Student: The target is a single-stranded DNA-binding protein from Pseudomonadota: MALTSLIQVLKVNEKRSGSKDGRAWEMQDAECVLLNDDGEMEQVGVLQLPKALMGDAAPVPGIYMGAFALQAGMRDRRINAILTALTPYTRGKAGPAAGASAAPKV

The starting design is a 90-residue minibinder: SLPPREFVQGYLDDFRRVFRIVRDTLREDPGFVREAERILREFEEAMREKLAEIEAAGGPTPTPLEQRQVKRIFQVSLRALLDAYMEALQ

Backbone model:
């Protein structure tokens, strides 16, 4: 079951790379604002991009529906949200959220 | 449970971070830079005034109502900044 949240991407930072223990790594993140369901600004933060959204596939600035997977940390057992996809979103569009008023109280 | 000044400072820091990102991204667009600077000044003034009101009320931390009022100033100003930014990017 996917978790989703509105995200405004402001800027994608330069991709960074290096080596640790002989293994190459790469990271790229984006400066973002998290939005609530009403489109109100909640928090400013940095969102790590999944590999599929790095480099030439990186998002342009804009508003997206972000899909997240929950993942538990091996040592601390803290559950974290990991970005898996970004879908462009038009502000004010009454898309899938129209069913939310029917309540998730099933 | 932060003192009022530290609570407000968190929102100032977040707004200024976004301001720097968008200002630096469009530094060659003087119309946008001028508008962004105006929005920042108005935001900082509004937060200064709200902080003074909260401090005059004398509580050790902002009340829930005061917290919502501070957040609302942040939300309104940040939306204005980001709307201007997205318009200028087009």
């Amino acid at each position: 079951m996917a978790l989703t949240s509105l995200i405004q991407v402001l800027k994608v930072n330069e991709k960074r790379s290096g080596s640790k223990d002989g293994r190459a790594w790469e990271m790229q993140d984006a400066e973002c604002v998290l939005l609530n369901d009403d489109g109100e600004m909640e928090q400013v933060g940095v969102l790590q991009l999944p590999k599929a959204l790095m480099g030439d596939a990186a998002p342009v600035p804009g508003i997206y529906m972000g899909a997240f997977a929950l993942q538990a940390g091996m040592r601390d057992r803290r559950i974290n949200a990991i970005l898996t996809a970004l879908t462009p979103y038009t502000r004010g569009k009454a898309g899938p959220a129209a069913g939310a008023s029917a309540a998730p109280k099933v | 449970s932060l003192p009022p000044r530290e609570f407000v400072q968190g929102y100032l820091d977040d707004f200024r971070r976004v301001f720097r990102i968008v200002r630096d991204t469009l530094r060659e667009d003087p119309g946008f830079v001028r508008e962004a600077e105006r929005i920042l000044r108005e935001f900082e003034e509004a937060m200064r005034e709200k902080l003074a009101e909260i401090e005059a009320a004398g509580g050790p931390t902002p009340t829930p109502l005061e917290q919502r009022q501070v957040k609302r100033i942040f939300q309104v100003s940040l939306r204005a900044l980001l709307d201007a930014y997205m318009e200028a990017l087009q």

Where do they meet?

Tutor: Every structure and outcome here is computed, and none comes from a binding measurement. Binder helices 1 and 3 lie across the target's strands and adjoining loops. The target offers nonpolar surface at Leu10, Val33, Met41, Val44 and Pro61, alongside polar Gln8 and charged Lys11, Glu31, Glu40 and Glu42.

Student: On binder helix 3, Phe74 only grazes target Met41 and Val44. What does p.Phe74Trp do?

Tutor: The mutant ranks better than the start and becomes the current lead. Trp74 rests against target Met41, Glu42 and Val44, although binder Leu78 loses contact with target Val33. The larger ring probably covers surface that phenylalanine hardly reaches.

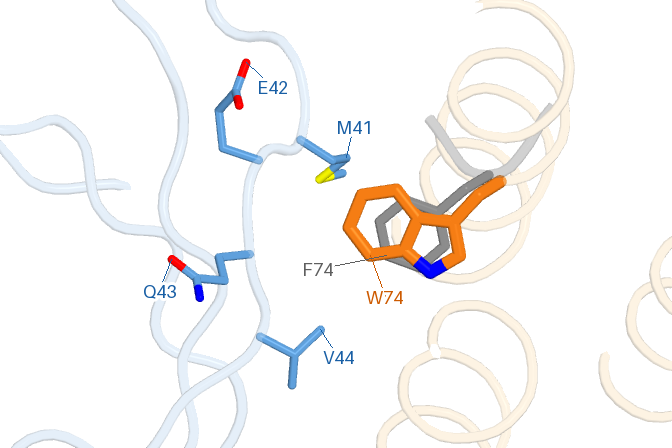
The p.Phe74Trp change beside target Met41, Glu42, Gln43 and Val44, with the old side chain gray, the new one orange and target residues blue. These views use one predicted model apiece and draw its polar contacts as dashes; only those that persist from model to model count as bonds in the text.

Student: Binder Pro64, in helix 3, has no stable target contact. What about p.Pro64Glu?

Tutor: It ranks about level with the current lead and is not kept. Glu64 makes no lasting contact either, which may explain the indifference.

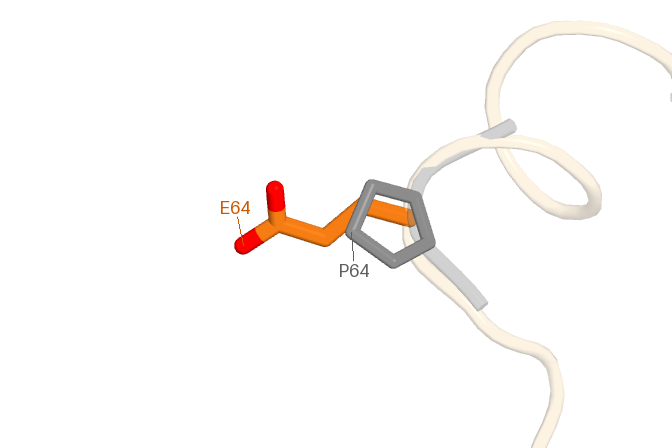
The p.Pro64Glu change, with no target residue near enough to draw.

Student: Ile21, on binder helix 1, lies against target Lys11 and Glu31. How does p.Ile21Met fare?

Tutor: It scores below the current lead. Met21 keeps both partners and reaches target Leu10, and binder Lys71 settles against target Glu42. However, binder Asp14 and Val18 lose target Val44 and Leu10, respectively. A longer, more flexible side chain may disturb how helix 1 sits.

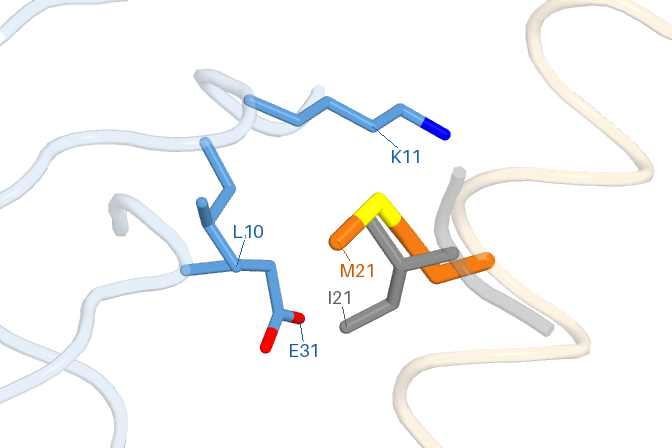
The p.Ile21Met change beside target Leu10, Lys11 and Glu31.

Student: Binder Arg17, on helix 1, forms a salt bridge with target Glu31 in the starting design, but merely brushes target Val44 in the current lead. And p.Arg17Met?

Tutor: The calculation disfavors it. Met17 has no persistent target contact. Losing a positive charge near an acidic surface might matter, but the contacts alone do not explain the drop.

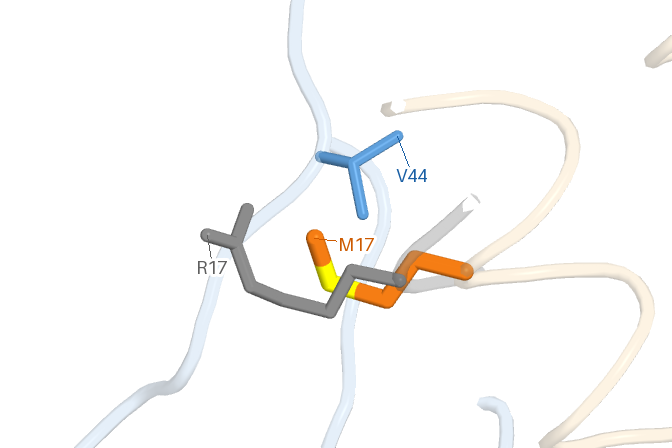
The p.Arg17Met change near target Val44.

Student: Does p.Arg23Lys matter? Binder Arg23, on helix 1, has no regular partner on the target.

Tutor: The ranking is essentially unchanged, so Arg23 stays. Lysine preserves the charge and likewise remains unengaged.

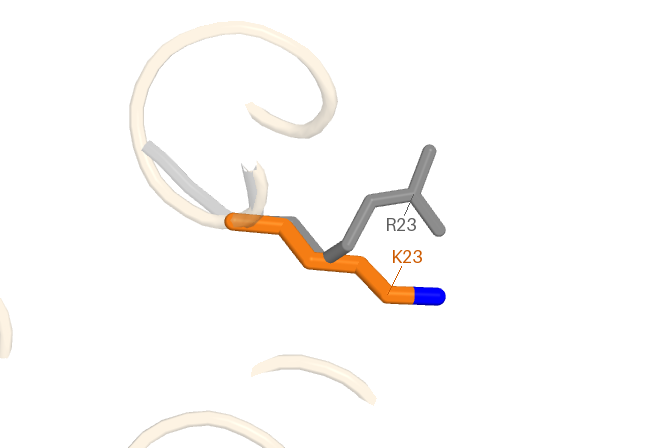
The p.Arg23Lys change, with no target residue in drawing range.

Student: Binder Val18, on helix 1, sits against target Leu10 and Val44. What happens with p.Val18Phe?

Tutor: It ranks far worse. The mutant cannot be placed reliably on the target, so there are no new contacts to trust. Possibly the ring is too big for the space valine occupies.

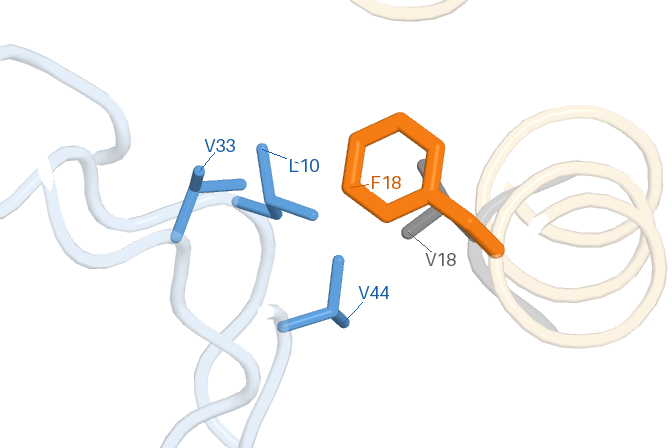
The p.Val18Phe change with target Leu10, Val33 and Val44.

Student: Gln75, on binder helix 3, leans on target Met41 and hydrogen-bonds to its backbone. What of p.Gln75Tyr?

Tutor: It scores far below the current lead, and its position on the target is uncertain. My inference is that tyrosine cannot reproduce the backbone hydrogen bond of the slimmer glutamine.

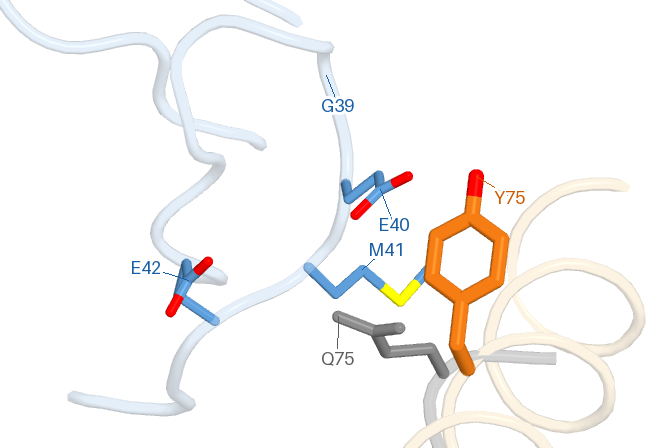
The p.Gln75Tyr change with target Gly39, Glu40, Met41 and Glu42.

Student: Binder Arg79, a turn further along, also touches target Met41. How does p.Arg79Ile compare?

Tutor: It is strongly disfavored by the calculation. Ile79 still touches Met41, but binder Trp74 loses target Val44. The trouble may be the arrival of a stiff, branched side chain that shifts helix 3.

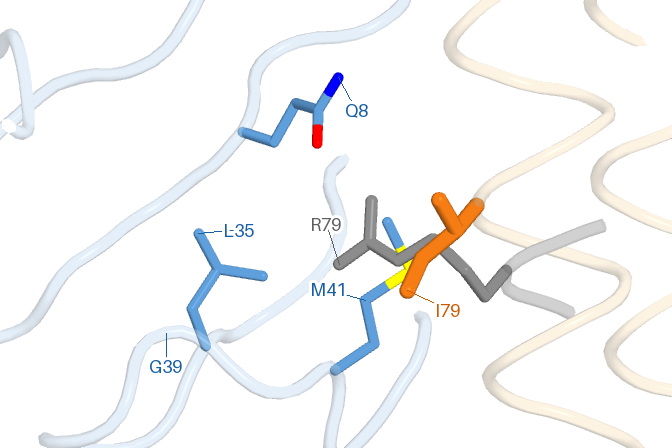
The p.Arg79Ile change beside target Gln8, Leu35, Gly39 and Met41.

Student: Its binder neighbor Leu78 rests on target Met41 too. What does p.Leu78Asn do?

Tutor: It is expected to reduce affinity greatly. Asn78 stays against Met41 and binder Lys71 gains packing with target Glu42, while binder Asp14 loses target Val44. Burying a polar amide against nonpolar surface probably costs favorable interactions with water and gives little back.

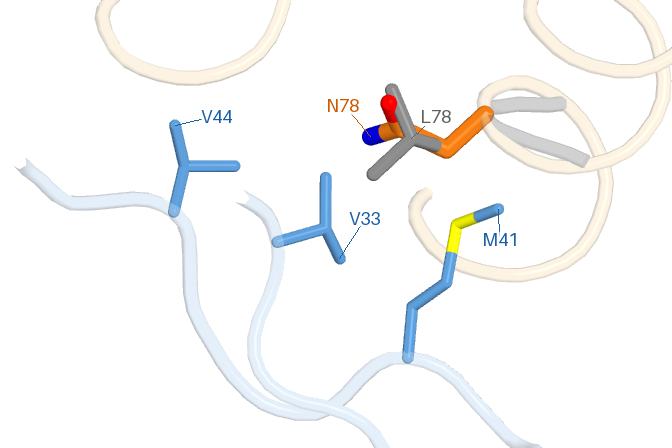
The p.Leu78Asn change beside target Val33, Met41 and Val44.

Student: Asp14, on binder helix 1, contacts target Val44. What about p.Asp14Asn?

Tutor: That mutant ranks far worse. Asn14 retains the contact, but binder Val18 parts from target Leu10. The side chains are similar in shape, so the charge may matter, though the contacts do not show why the loss is so large.

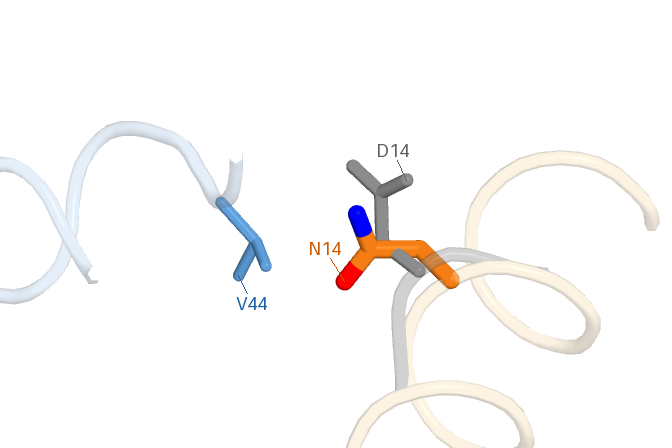
The p.Asp14Asn change next to target Val44.

Student: Leu82, on binder helix 3, meets target Leu10 and Met41 in the current lead. How does p.Leu82Val fare?

Tutor: It is expected to enhance affinity, and p.Phe74Trp + p.Leu82Val becomes the current lead. Val82 keeps both partners and adds target Gln8, while binder Leu78 regains target Val33. A smaller nonpolar side chain may let the helix seat more snugly.

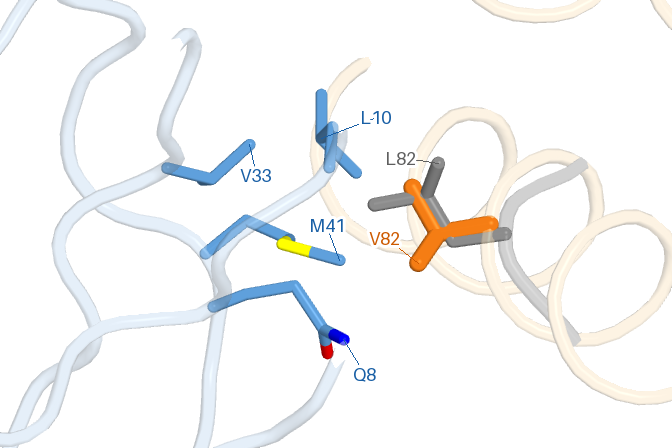
The p.Leu82Val change among target Gln8, Leu10, Val33 and Met41.

Student: Near the end of that helix, binder Leu89 lies on target Pro61. And p.Leu89Ile?

Tutor: It scores about the same and is not carried forward. Ile89 also lies on Pro61, suggesting that either nonpolar shape serves there.

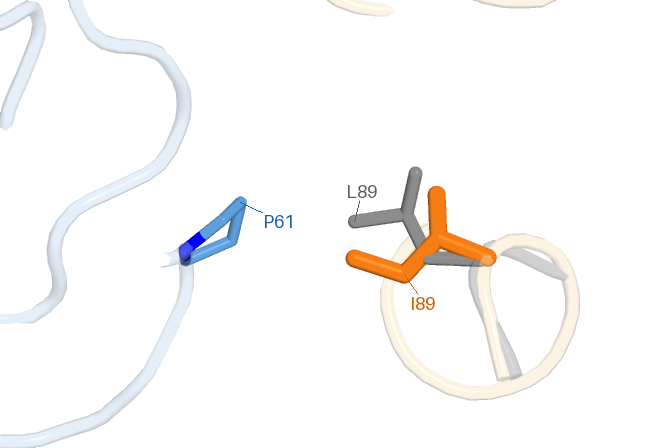
The p.Leu89Ile change near target Pro61, with the old binder superimposed on the new pose.

Student: Binder Leu78 now touches target Val33 and Met41. What happens with p.Leu78Glu?

Tutor: It scores far below the current lead. Glu78 keeps only Met41, while binder Trp74 loses target Val44 and binder Gln75 loses its packing against Met41. As with asparagine, a polar group seems ill suited to this greasy patch, and a charge is generally costly to bury.

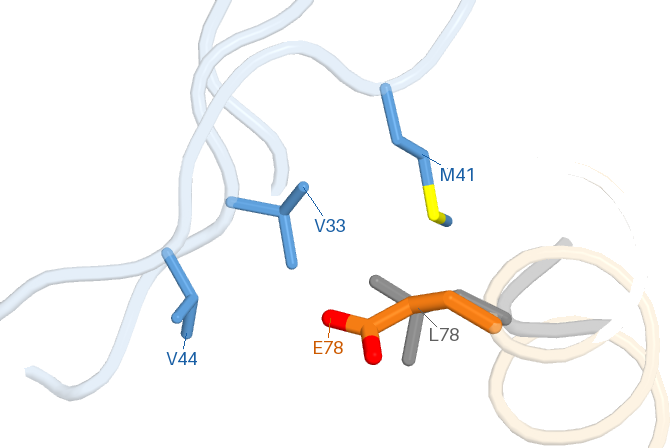
The p.Leu78Glu change beside target Val33, Met41 and Val44.

Student: Binder Asp24, on helix 1, makes no consistent target contact. What does p.Asp24Glu do?

Tutor: The calculation has no clear preference, so Asp24 remains. Glutamate carries the same charge, and its extra length finds no stable partner.

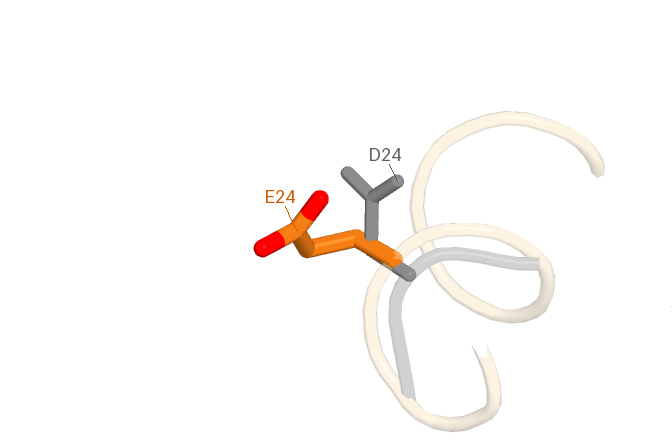
The p.Asp24Glu change, with no target residue close enough to show.

Student: What about p.Ile21Gln, where the binder's isoleucine rests on target Lys11 and Glu31?

Tutor: It ranks worse. Gln21 keeps both contacts and even hydrogen-bonds to Lys11. That bond presumably competes with water and fails to make up for isoleucine's compact fit against the carbon stems of these charged residues.

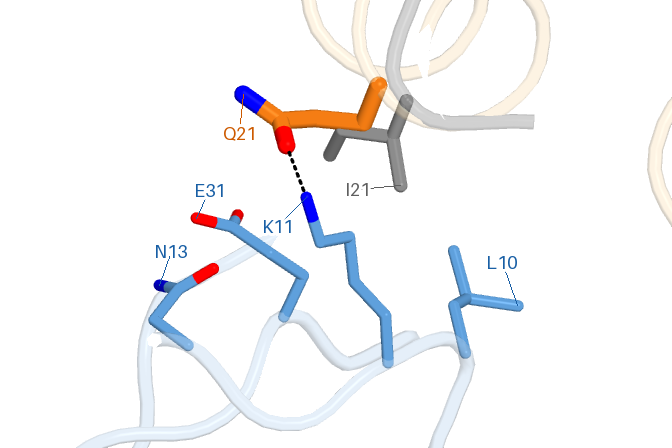
The p.Ile21Gln change beside target Leu10, Lys11, Asn13 and Glu31.

Student: Leu26 sits in a binder loop without a lasting target contact. How does p.Leu26Ala compare?

Tutor: It ranks alongside the current lead, which stays as it is. Ala26 is also unengaged, so trimming this side chain appears to leave the interface alone.

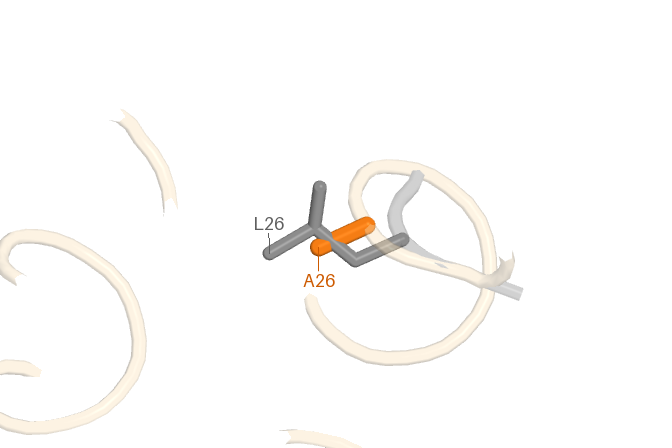
The p.Leu26Ala change, with no target residue near enough to appear.

Student: And p.Ile21Tyr, again at the binder's contact with target Lys11 and Glu31?

Tutor: The calculation strongly disfavors it. Tyr21 lies against Glu31 and hydrogen-bonds to it, but loses Lys11. Together with methionine and glutamine, this suggests that compact nonpolar shape counts for more here than added reach or hydrogen bonding.

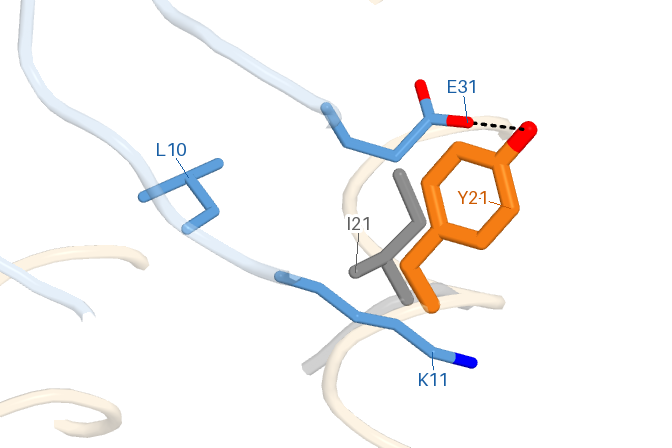
The p.Ile21Tyr change beside target Leu10, Lys11 and Glu31.

Student: With Val82 in the binder, Gln75 still touches target Met41 and bonds to its backbone. What does p.Gln75Tyr do in this background?

Tutor: Again it ranks far worse. Tyr75 contacts target Glu40 and Met41 without the backbone bond. Binder Arg72 loses its salt bridge to Glu40, and binder Leu78 and Arg79 lose their packing against target Val33 and Met41, respectively. The bulky ring seems to unsettle this whole stretch.

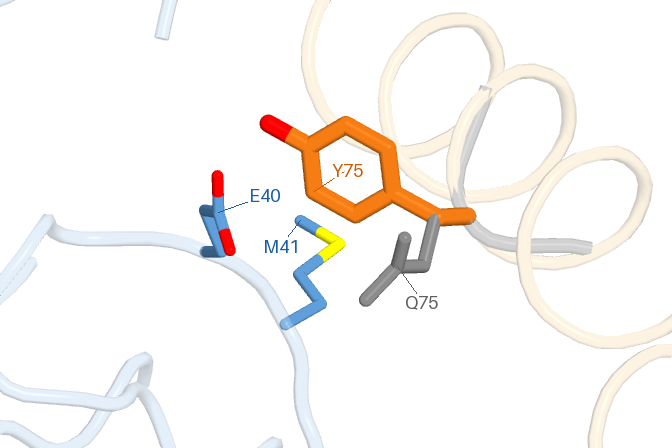
The p.Gln75Tyr change near target Glu40 and Met41, with the old binder superimposed on the new pose.

Student: Binder Arg79 now hydrogen-bonds to target Gln8 and the Gly39 backbone, and rests on Met41. What about p.Arg79Gly?

Tutor: It scores about level with the current lead and is not adopted. Gly79 only skims Met41, and the hydrogen bonds are gone, so they apparently add little overall. The isoleucine penalty may therefore reflect poor fit more than missing arginine, although that mutant has Leu82 rather than Val82.

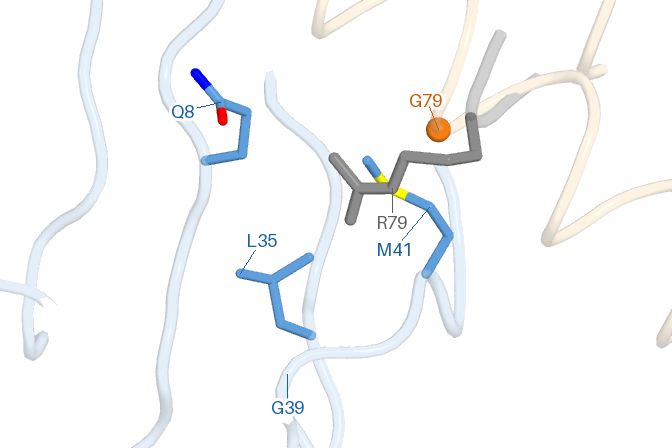
The p.Arg79Gly change beside target Gln8, Leu35, Gly39 and Met41.

Student: Which design ranks best overall?

Tutor: It is p.Phe74Trp + p.Leu82Val, which ranks far better than the start and has a confidently predicted interface. Its sequence is: SLPPREFVQGYLDDFRRVFRIVRDTLREDPGFVREAERILREFEEAMREKLAEIEAAGGPTPTPLEQRQVKRIWQVSLRALVDAYMEALQ

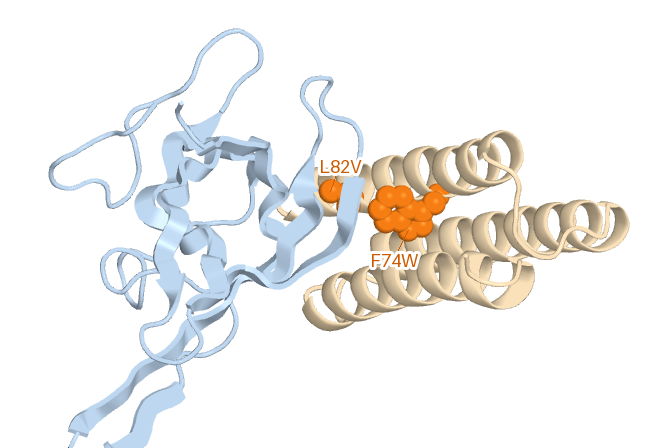
The whole final complex, with the target pale blue, the binder pale orange and the changed side chains, Trp74 and Val82, as orange spheres.

Student: So what does this target want from a binder?

Tutor: The predictions favor carefully sized nonpolar side chains over target Leu10, Val33, Met41 and Val44. On binder helix 3, that means a large aromatic at Trp74, leucine at 78 and the smaller Val82. On helix 1, they favor compact Val18 and Ile21, with Asp14 and Arg17 preferred to the uncharged replacements tried.

They also favor binder Gln75, which bonds to the target's Met41 backbone. Binder Tyr85 bonds to the target's Leu10 backbone, and binder Lys71 and Arg72 pair with target Glu42 and Glu40, but no mutant tests those positions. Binder Met86 and Leu89 cover target Pro61, and isoleucine does about as well at 89.

The calculation argues against polar residues at binder position 78, aromatic bulk at 18, 21 and 75, longer flexible chains at 21, and isoleucine at 79. The changes away from the interface make little difference, and within it, predicted fit appears to matter more than an extra hydrogen bond.